# Tuning a minibinder against an Actinoplanes thioredoxin domain-containing protein

The target is a thioredoxin domain-containing protein from Actinoplanes.

Target sequence: MTGCTASAQAPATPSPFADCAALQPSASPTSDNDLPDLRLACFTGGAEVSLRALRGPAVINLWGSYCEPCRRELPVMQRLADVAGDRITVLGVNTFDAREAGASFAEAVGVSMPTLFDPDRRLSDALGGTAMPLTVVVDSSGRSLVHRLPLDAPKLAELVRSHTGVQVTL

Starting binder: VVYIDLKKVSKENAKFLAKQFRKRGYKVKLIKRKKGFFNIRVYFKDERRARRFYRRYRRSFYIRR

The predicted pose of the binder on its target:
């Protein structure tokens, strides 16, 4: 009897993240934003997500398990997701990371927001190839702003308010 | 020979990151450290290339020490 299952090969491998269904548009994938024209895998599997189909207001946080500042920042992103509800779409992009390492890291810090898997750094490279963390804020008209420094709760709330007009308490 | 060590790399990430850096044209070695962590040693032809790498990755990885 083989007691070992190679479940790491299946796209539906258990992970701490919500699926990406809420990120998919009901309409055409025609771009409504100025994000890079990329399709990235959902961490939990299923169809790829087109970044051009994301609707603002949105916050996209690029992170990796090797990134110490990301450890402190990611719970703050989860709090935004919890507090903002439907007012802001909040998602992560696990970047330049082994799948197992990313999942373990997110579980350890208690985050479950929908997350895309980008092991080849395609999004980070399209945004200029800078170090993690990166946070992209998209307003309701689809205009994005790339923030290249770590964020704490006050800074994230202010960034979201100033770019999107949405006010949250974190 | 000029190199930079990316320190405290988890066991889960060591081979993956080494492979990813090699795909990007870097020469790297994995160095096993205490408590099951690894360093990824990245080699450069000169200081200019090392400084460029440092600037790009210094916020994402443990490089000092």
């Amino acid at each position: 009897m083989t007691g070992c299952t190679a479940s790491a090969q299946a796209p539906a491998t258990p992970s701490p993240f919500a699926d990406c269904a809420a990120l998919q548009p009901s309409a055409s994938p025609t771009s409504d934003n100025d994000l890079p024209d990329l399709r990235l895998a959902c961490f939990t599997g299923g169809a790829e997500v087109s970044l051009r189909a994301l609707r603002g207001p949105a916050v996209i946080n690029l992170w990796g398990s090797y990134c110490e500042p990301c450890r402190r920042e990611l719970p703050v992103m989860q709090r935004l997701a919890d507090v903002a509800g439907d007012r802001i779409t909040v998602l992560g992009v696990n970047t330049f990371d082994a799948r197992e390492a990313g999942a373990s890291f997110a579980e350890a810090v208690g985050v479950s927001m929908p997350t895309l898997f980008d092991p080849d750094r395609r999004l980070s490279d399209a945004l200029g190839g800078t170090a993690m963390p990166l946070t992209v804020v998209v307003d309701s008209s689809g205009r994005s702003l790339v923030h290249r420094l770590p964020l704490d709760a006050p800074k994230l709330a202010e960034l979201v308010r100033s770019h999107t007009g949405v006010q949250v308490t974190l | 020979v000029v190199y930079i060590d990316l320190k405290k790399v988890s066991k889960e990430n060591a081979k993956f990151l080494a492979k990813q850096f090699r795909k990007r044209g870097y020469k790297v070695k994995l160095i096993k450290r205490k408590k099951g962590f690894f360093n990824i040693r990245v080699y450069f032809k000169d200081e200019r290339r090392a400084r460029r790498f440092y600037r790009r990755y210094r916020r994402s990885f443990y490089i000092r020490r």

Every structure and binding effect described here is computed, not measured.

## 1. E12D

Would E12D be predicted to beat the template (the best design so far, initially the starting binder)?

Result: Probably not; they come out about even. Binder position 12, in the first helix, rests against the target's A101 with either acid, so the shorter chain seems to cost little. The template stays.

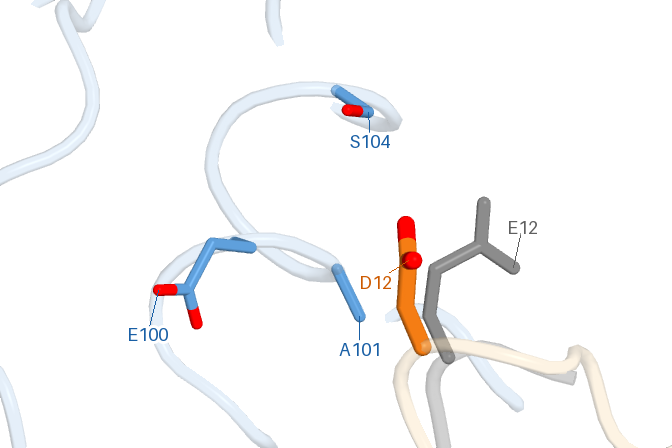
E12D near target E100, A101 and S104, with the old side chain gray, the new one orange and target residues blue. Here and below, any dashes link polar atoms that lie close in one sampled model; only those that persist from model to model count as bonds in the text.

## 2. R59Y

How does R59Y alter recognition of the target?

Result: Predicted recognition is essentially unchanged, so the template stays. In the binder's C-terminal loop, R59 hydrogen-bonds to the backbone of target R148. Tyrosine loses that bond and only grazes target A131 and M132, suggesting the bond is dispensable.

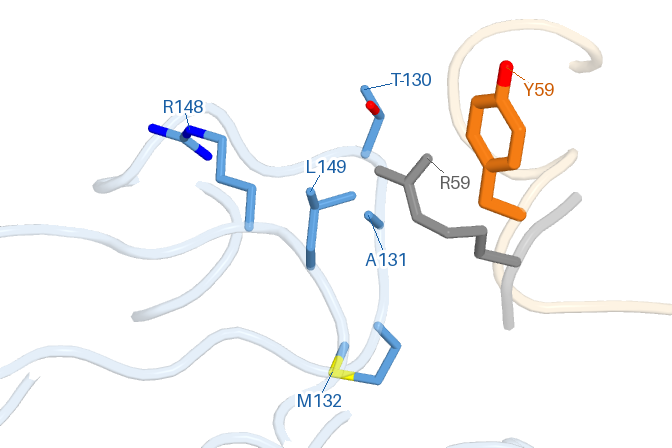
R59Y beside target T130, A131, M132, R148 and L149.

## 3. N13D

Is the N13D variant a tighter or a looser binder than the template?

Result: Far looser, by prediction. From the first helix, N13 hydrogen-bonds to target S65, D97 and the backbone of A98. The variant has no reliable pose. Aspartate cannot donate hydrogen bonds as the amide does, and probably repels D97.

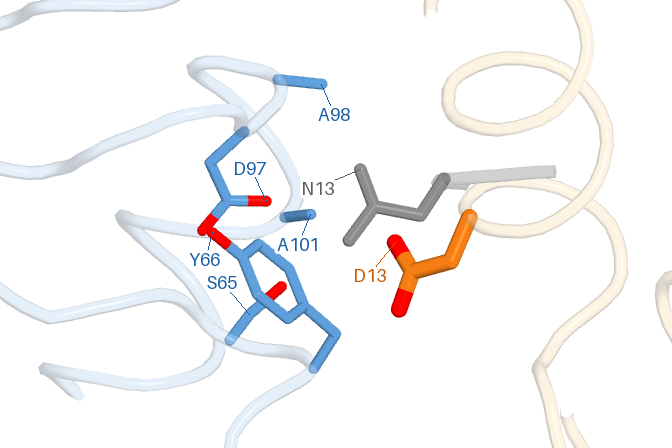
N13D among target S65, Y66, D97, A98 and A101.

## 4. N13W

Does N13W favour binding or disfavour it?

Result: It strongly disfavours predicted binding, and the complex is again uncertain. Tryptophan is probably too bulky for this polar niche and cannot reproduce asparagine's bonds. Together with N13D, this suggests that both size and bonding pattern matter.

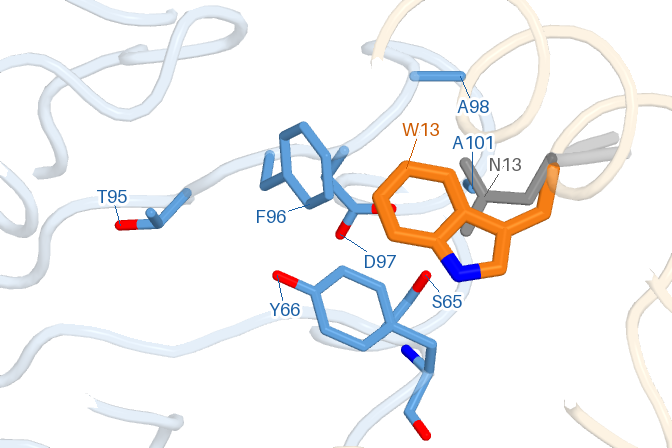
N13W, laid onto the template's pose, near target S65, Y66, F96, D97 and A98.

## 5. E12L/F61Y

If only improved binding earns a place, does E12L/F61Y qualify?

Result: It doesn't; predicted binding goes down. Leucine removes the charge beside target A101, while tyrosine adds a hydroxyl to the binder loop ring that meets target Y66. No dependable pose emerges, and neither mutation can be singled out.

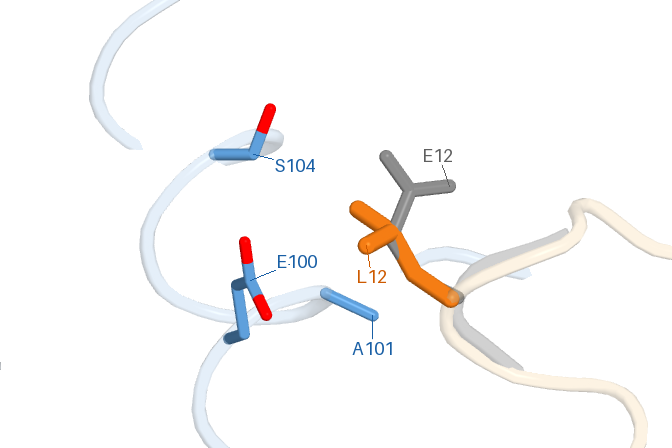
E12L near target E100, A101 and S104.

## 6. R59I

Would R59I make the binder worse or better?

Result: Worse, the prediction says. Isoleucine makes no lasting target contact. Binder Y57 and R58 pick up target F96 and A131 respectively, but S60 loses target Y66 and its bond to the M132 backbone, and R24 no longer lies against target R121. Since tyrosine was tolerated, the branched side chain may be unsettling the loop.

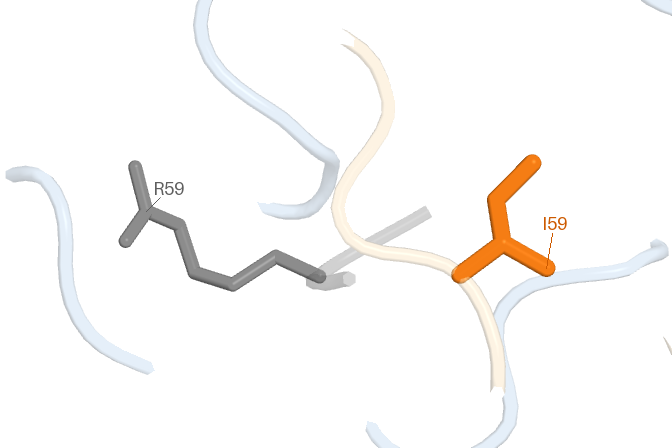
R59I, with the template laid onto the new pose and no target residue close enough to draw.

## 7. F16L

If built, would F16L outbind the template?

Result: Probably not; it is predicted to fall far short. In the first helix, F16 covers target F96, D97, A98 and P119. With leucine, the binder cannot be placed reliably. Hydrophobicity alone seems insufficient where a broad, flat ring can span the patch.

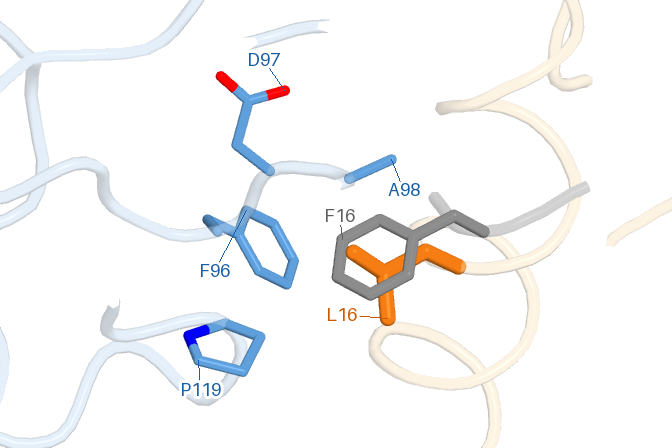
F16L against target F96, D97, A98 and P119.

## 8. N13A/Q20F/F21L

What does N13A/Q20F/F21L do to recognition?

Result: Predicted recognition worsens sharply, with no trustworthy pose. Alanine cannot make N13's hydrogen bonds, phenylalanine cannot make Q20's bond to target D120, and leucine replaces a ring touching target F96. Any of these first-helix changes could contribute.

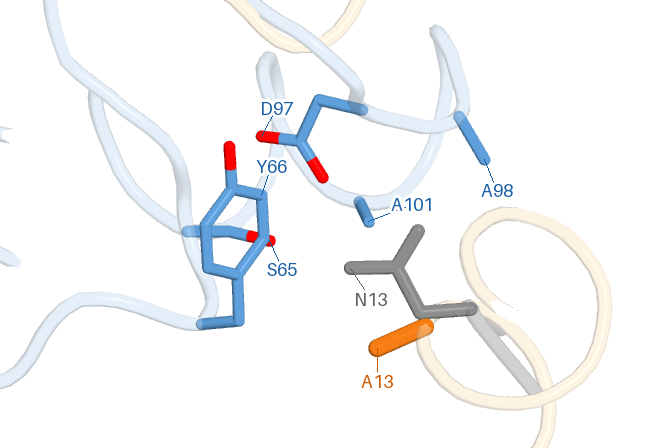
N13A, laid onto the template's pose, near target S65, Y66, D97, A98 and A101.

## 9. F61M

Does F61M tighten or loosen binding?

Result: It loosens it greatly in the model. Binder F61 sits against target Y66, whereas the methionine variant has no convincing placement. A flexible chain is probably a poor substitute for ring-to-ring contact.

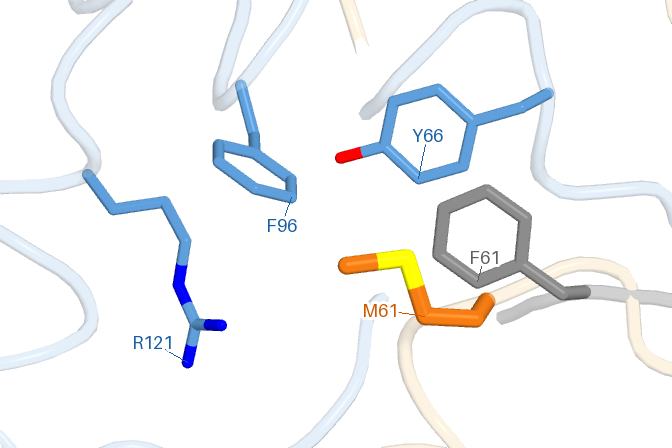
F61M, laid onto the template's pose, near target Y66, F96 and R121.

## 10. E12D/L17I/D46S

Is binding favoured or disfavoured by E12D/L17I/D46S?

Result: Heavily disfavoured, by prediction, and the pose is unresolved. E12D was neutral alone, and binder D46 lies in a loop without a stable target contact. Suspicion falls on L17I, which puts a beta-branched residue in the helix against target F96, though an indirect effect of D46S remains possible.

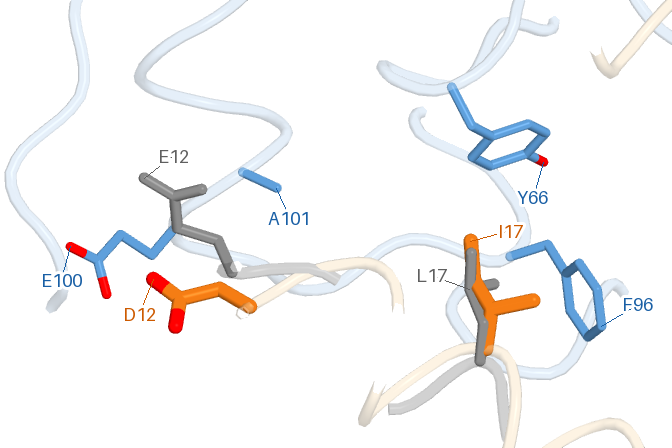
E12D and L17I near target Y66, F96, E100 and A101.

## 11. R59E

Does R59E make the cut as an improvement in binding?

Result: It doesn't; predicted binding drops steeply. Glutamate reverses the charge and cannot donate a hydrogen bond to the target's R148 backbone. Tyrosine gave up that bond harmlessly, however, and without a credible pose the contacts leave this loss unexplained.

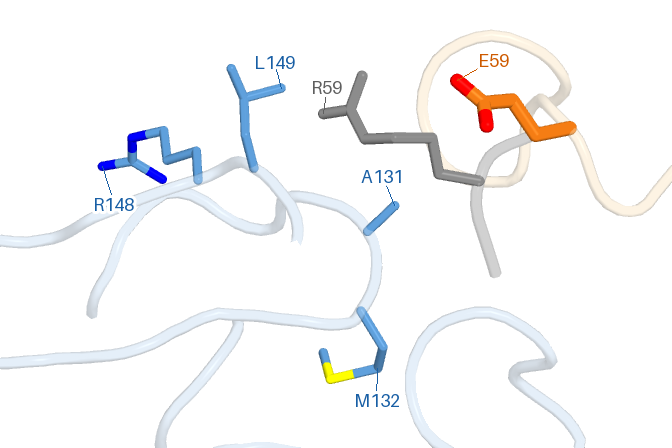
R59E, laid onto the template's pose, near target A131, M132, R148 and L149.

## 12. F21L/K23M/R24Y

Would F21L/K23M/R24Y leave the binder worse or better?

Result: Worse in the model, with an uncertain pose. In the template's first helix, F21 touches target F96, K23 forms a salt bridge with target D120, and R24 forms one with target D125 while bonding to the D120 backbone. The variant removes the ring and both charges together, so their effects cannot be separated.

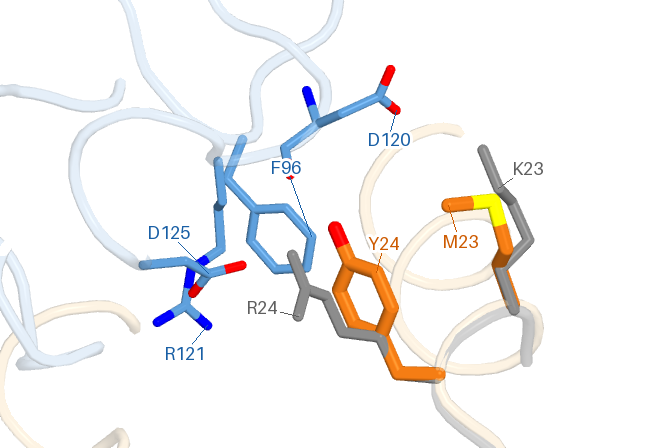
K23M and R24Y, laid onto the template's pose, near target F96, D120, R121 and D125.

## 13. R56S/R59Q

Would an R56S/R59Q variant beat the template?

Result: Most likely, yes; predicted binding improves, and it becomes the template. In the binder's second helix, R56 bonded to the backbone of target G129 but sat near the like-charged R121. Serine gives up both and just brushes target A131. Q59 bonds to the target backbone at M132 and R148 and nestles against P133 and P150. Less repulsion or the well-placed amide could explain the gain.

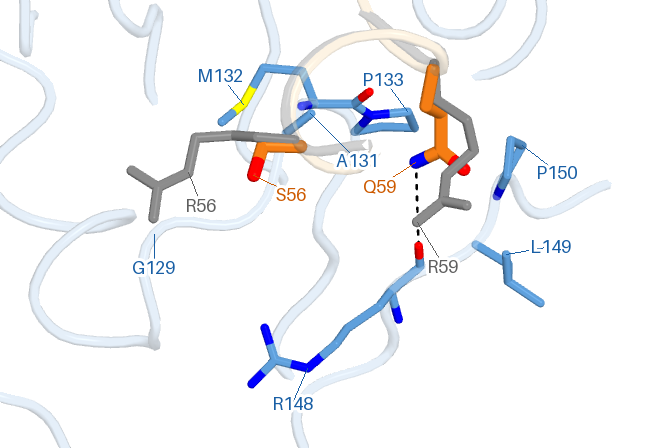
R56S and R59Q near target G129, A131, M132, P133, R148 and P150.

## 14. L17F/S56R

How does L17F/S56R change recognition?

Result: Predicted recognition worsens greatly. Binder F17 reaches target Y66 as well as F96. The restored R56 sits near target R121 and forms a salt bridge with D125, while binder R24 loses its own bridge to D125 and Q59 leaves target P133. Crowding by the ring or competition between arginines may be responsible.

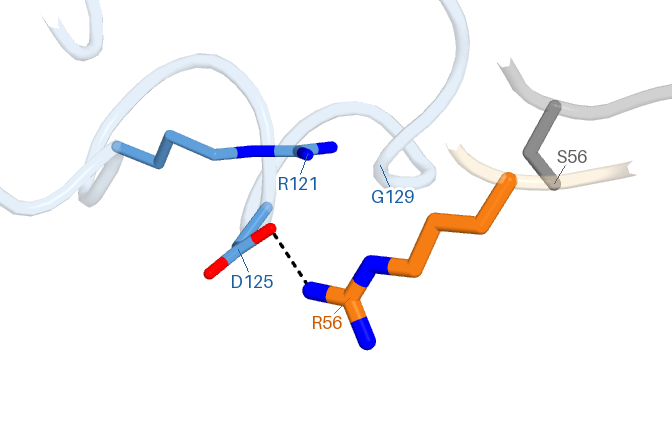
S56R near target R121, D125 and G129.

## 15. F61R

Relative to the template, is F61R tighter or looser?

Result: Much looser, by prediction, with no secure pose. Arginine puts a flexible, charged chain where phenylalanine met target Y66. Like methionine, it points to a preference for the aromatic ring.

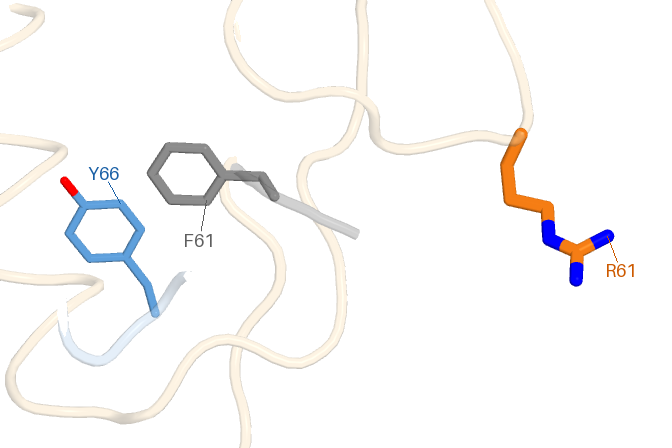
F61R, laid onto the template's pose, beside target Y66.

## 16. R58G

Does R58G work for binding or against it?

Result: It favours predicted binding and becomes the template. Neither residue holds a steady target contact at this loop position, but the neighbours shift. The backbones of binder R55 and S56 now bond to the backbone of target A131, and the S56 backbone also bonds to target R121. Binder Y57 loses its bond to R121, and Q59 lets go of target P133 and R148. Glycine's flexibility may let the end of the second helix settle closer.

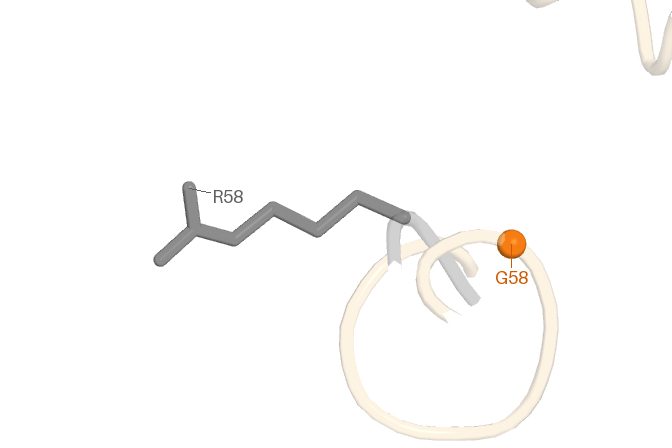
R58G, with no target residue close enough to draw.

## 17. Q20L/S56R/Y57F

On a budget that covers only improved binders, does Q20L/S56R/Y57F qualify?

Result: It doesn't; predicted binding falls sharply, with no reliable pose. Leucine cannot keep Q20's bond to target D120, arginine returns charge near target R121, and Y57F strips the hydroxyl from a ring lying against target F96 and R121. The individual costs are unknown.

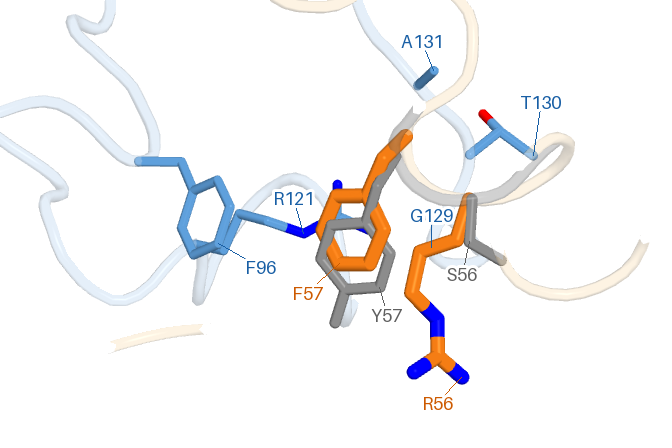
S56R and Y57F, laid onto the template's pose, near target F96, R121, G129, T130 and A131.

## 18. S56R/S60N/R64D

Would S56R/S60N/R64D make binding worse or better?

Result: Better, as predicted, and it becomes the template. Binder N60 keeps serine's contacts with target Y66, C67 and M132, including the bond to the M132 backbone, and adds A131. Binder Q59 gains a bond to target T130 and a contact with A131. R56 retains the backbone bond to target R121, though both it and R55 lose their backbone bonds to A131. Binder position 64 has no stable target contact before or after. A snugger loop is plausible, but no single mutation can take the credit.

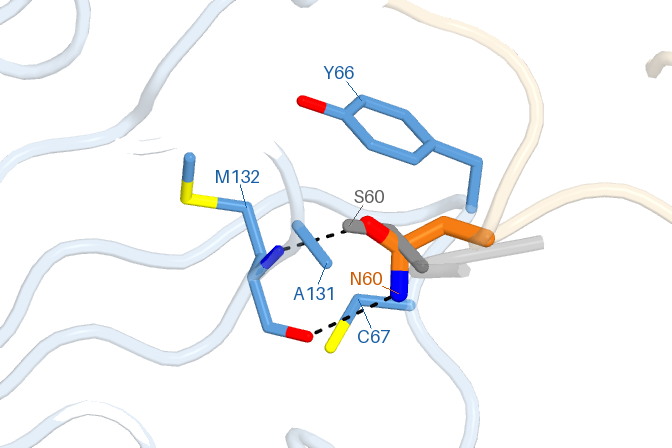
S60N against target Y66, C67, A131 and M132.

## What this target wants

The best design is variant 18, which carries R58G/R59Q/S60N/R64D relative to the start. It has a confidently modelled interface and is predicted to bind far better than the starting binder.

Final binder: VVYIDLKKVSKENAKFLAKQFRKRGYKVKLIKRKKGFFNIRVYFKDERRARRFYRRYGQNFYIDR

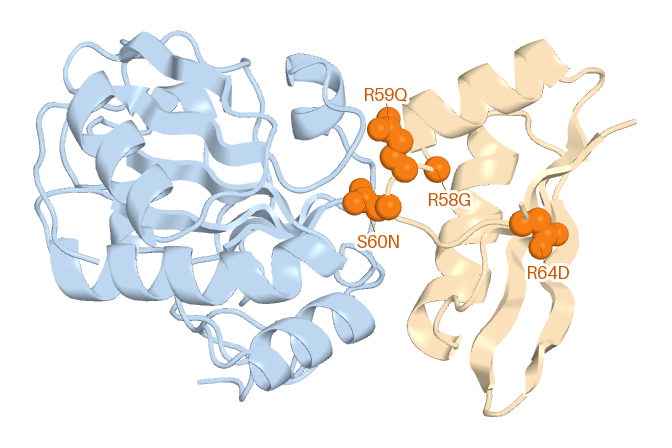
The final complex, with the target pale blue, the binder pale orange and side chains that differ from the start as orange spheres.

The predictions favour a hydrophobic face around target F96, built from binder F16, L17, F21 and Y57, with Q20 and R24 adding hydrogen bonds to target D120. The clearest requirements, each supported by single mutations, are a small amide at binder position 13 for target S65, D97 and A98, a broad ring at 16, and a ring at 61 for target Y66. The evidence for keeping 17, 20, 21, 24 and 57 comes only from combined mutations.

The room for improvement lies in the binder's C-terminal loop. The models favour glycine at 58 and, in combination with other changes, neutral amides at 59 and 60 facing target T130 to M132. Position 56 appears in improved variants as both serine and arginine, and position 12 accepts either acid.

The predictions argue against aspartate or tryptophan at 13, leucine at 16, isoleucine or glutamate at 59, and methionine or arginine at 61.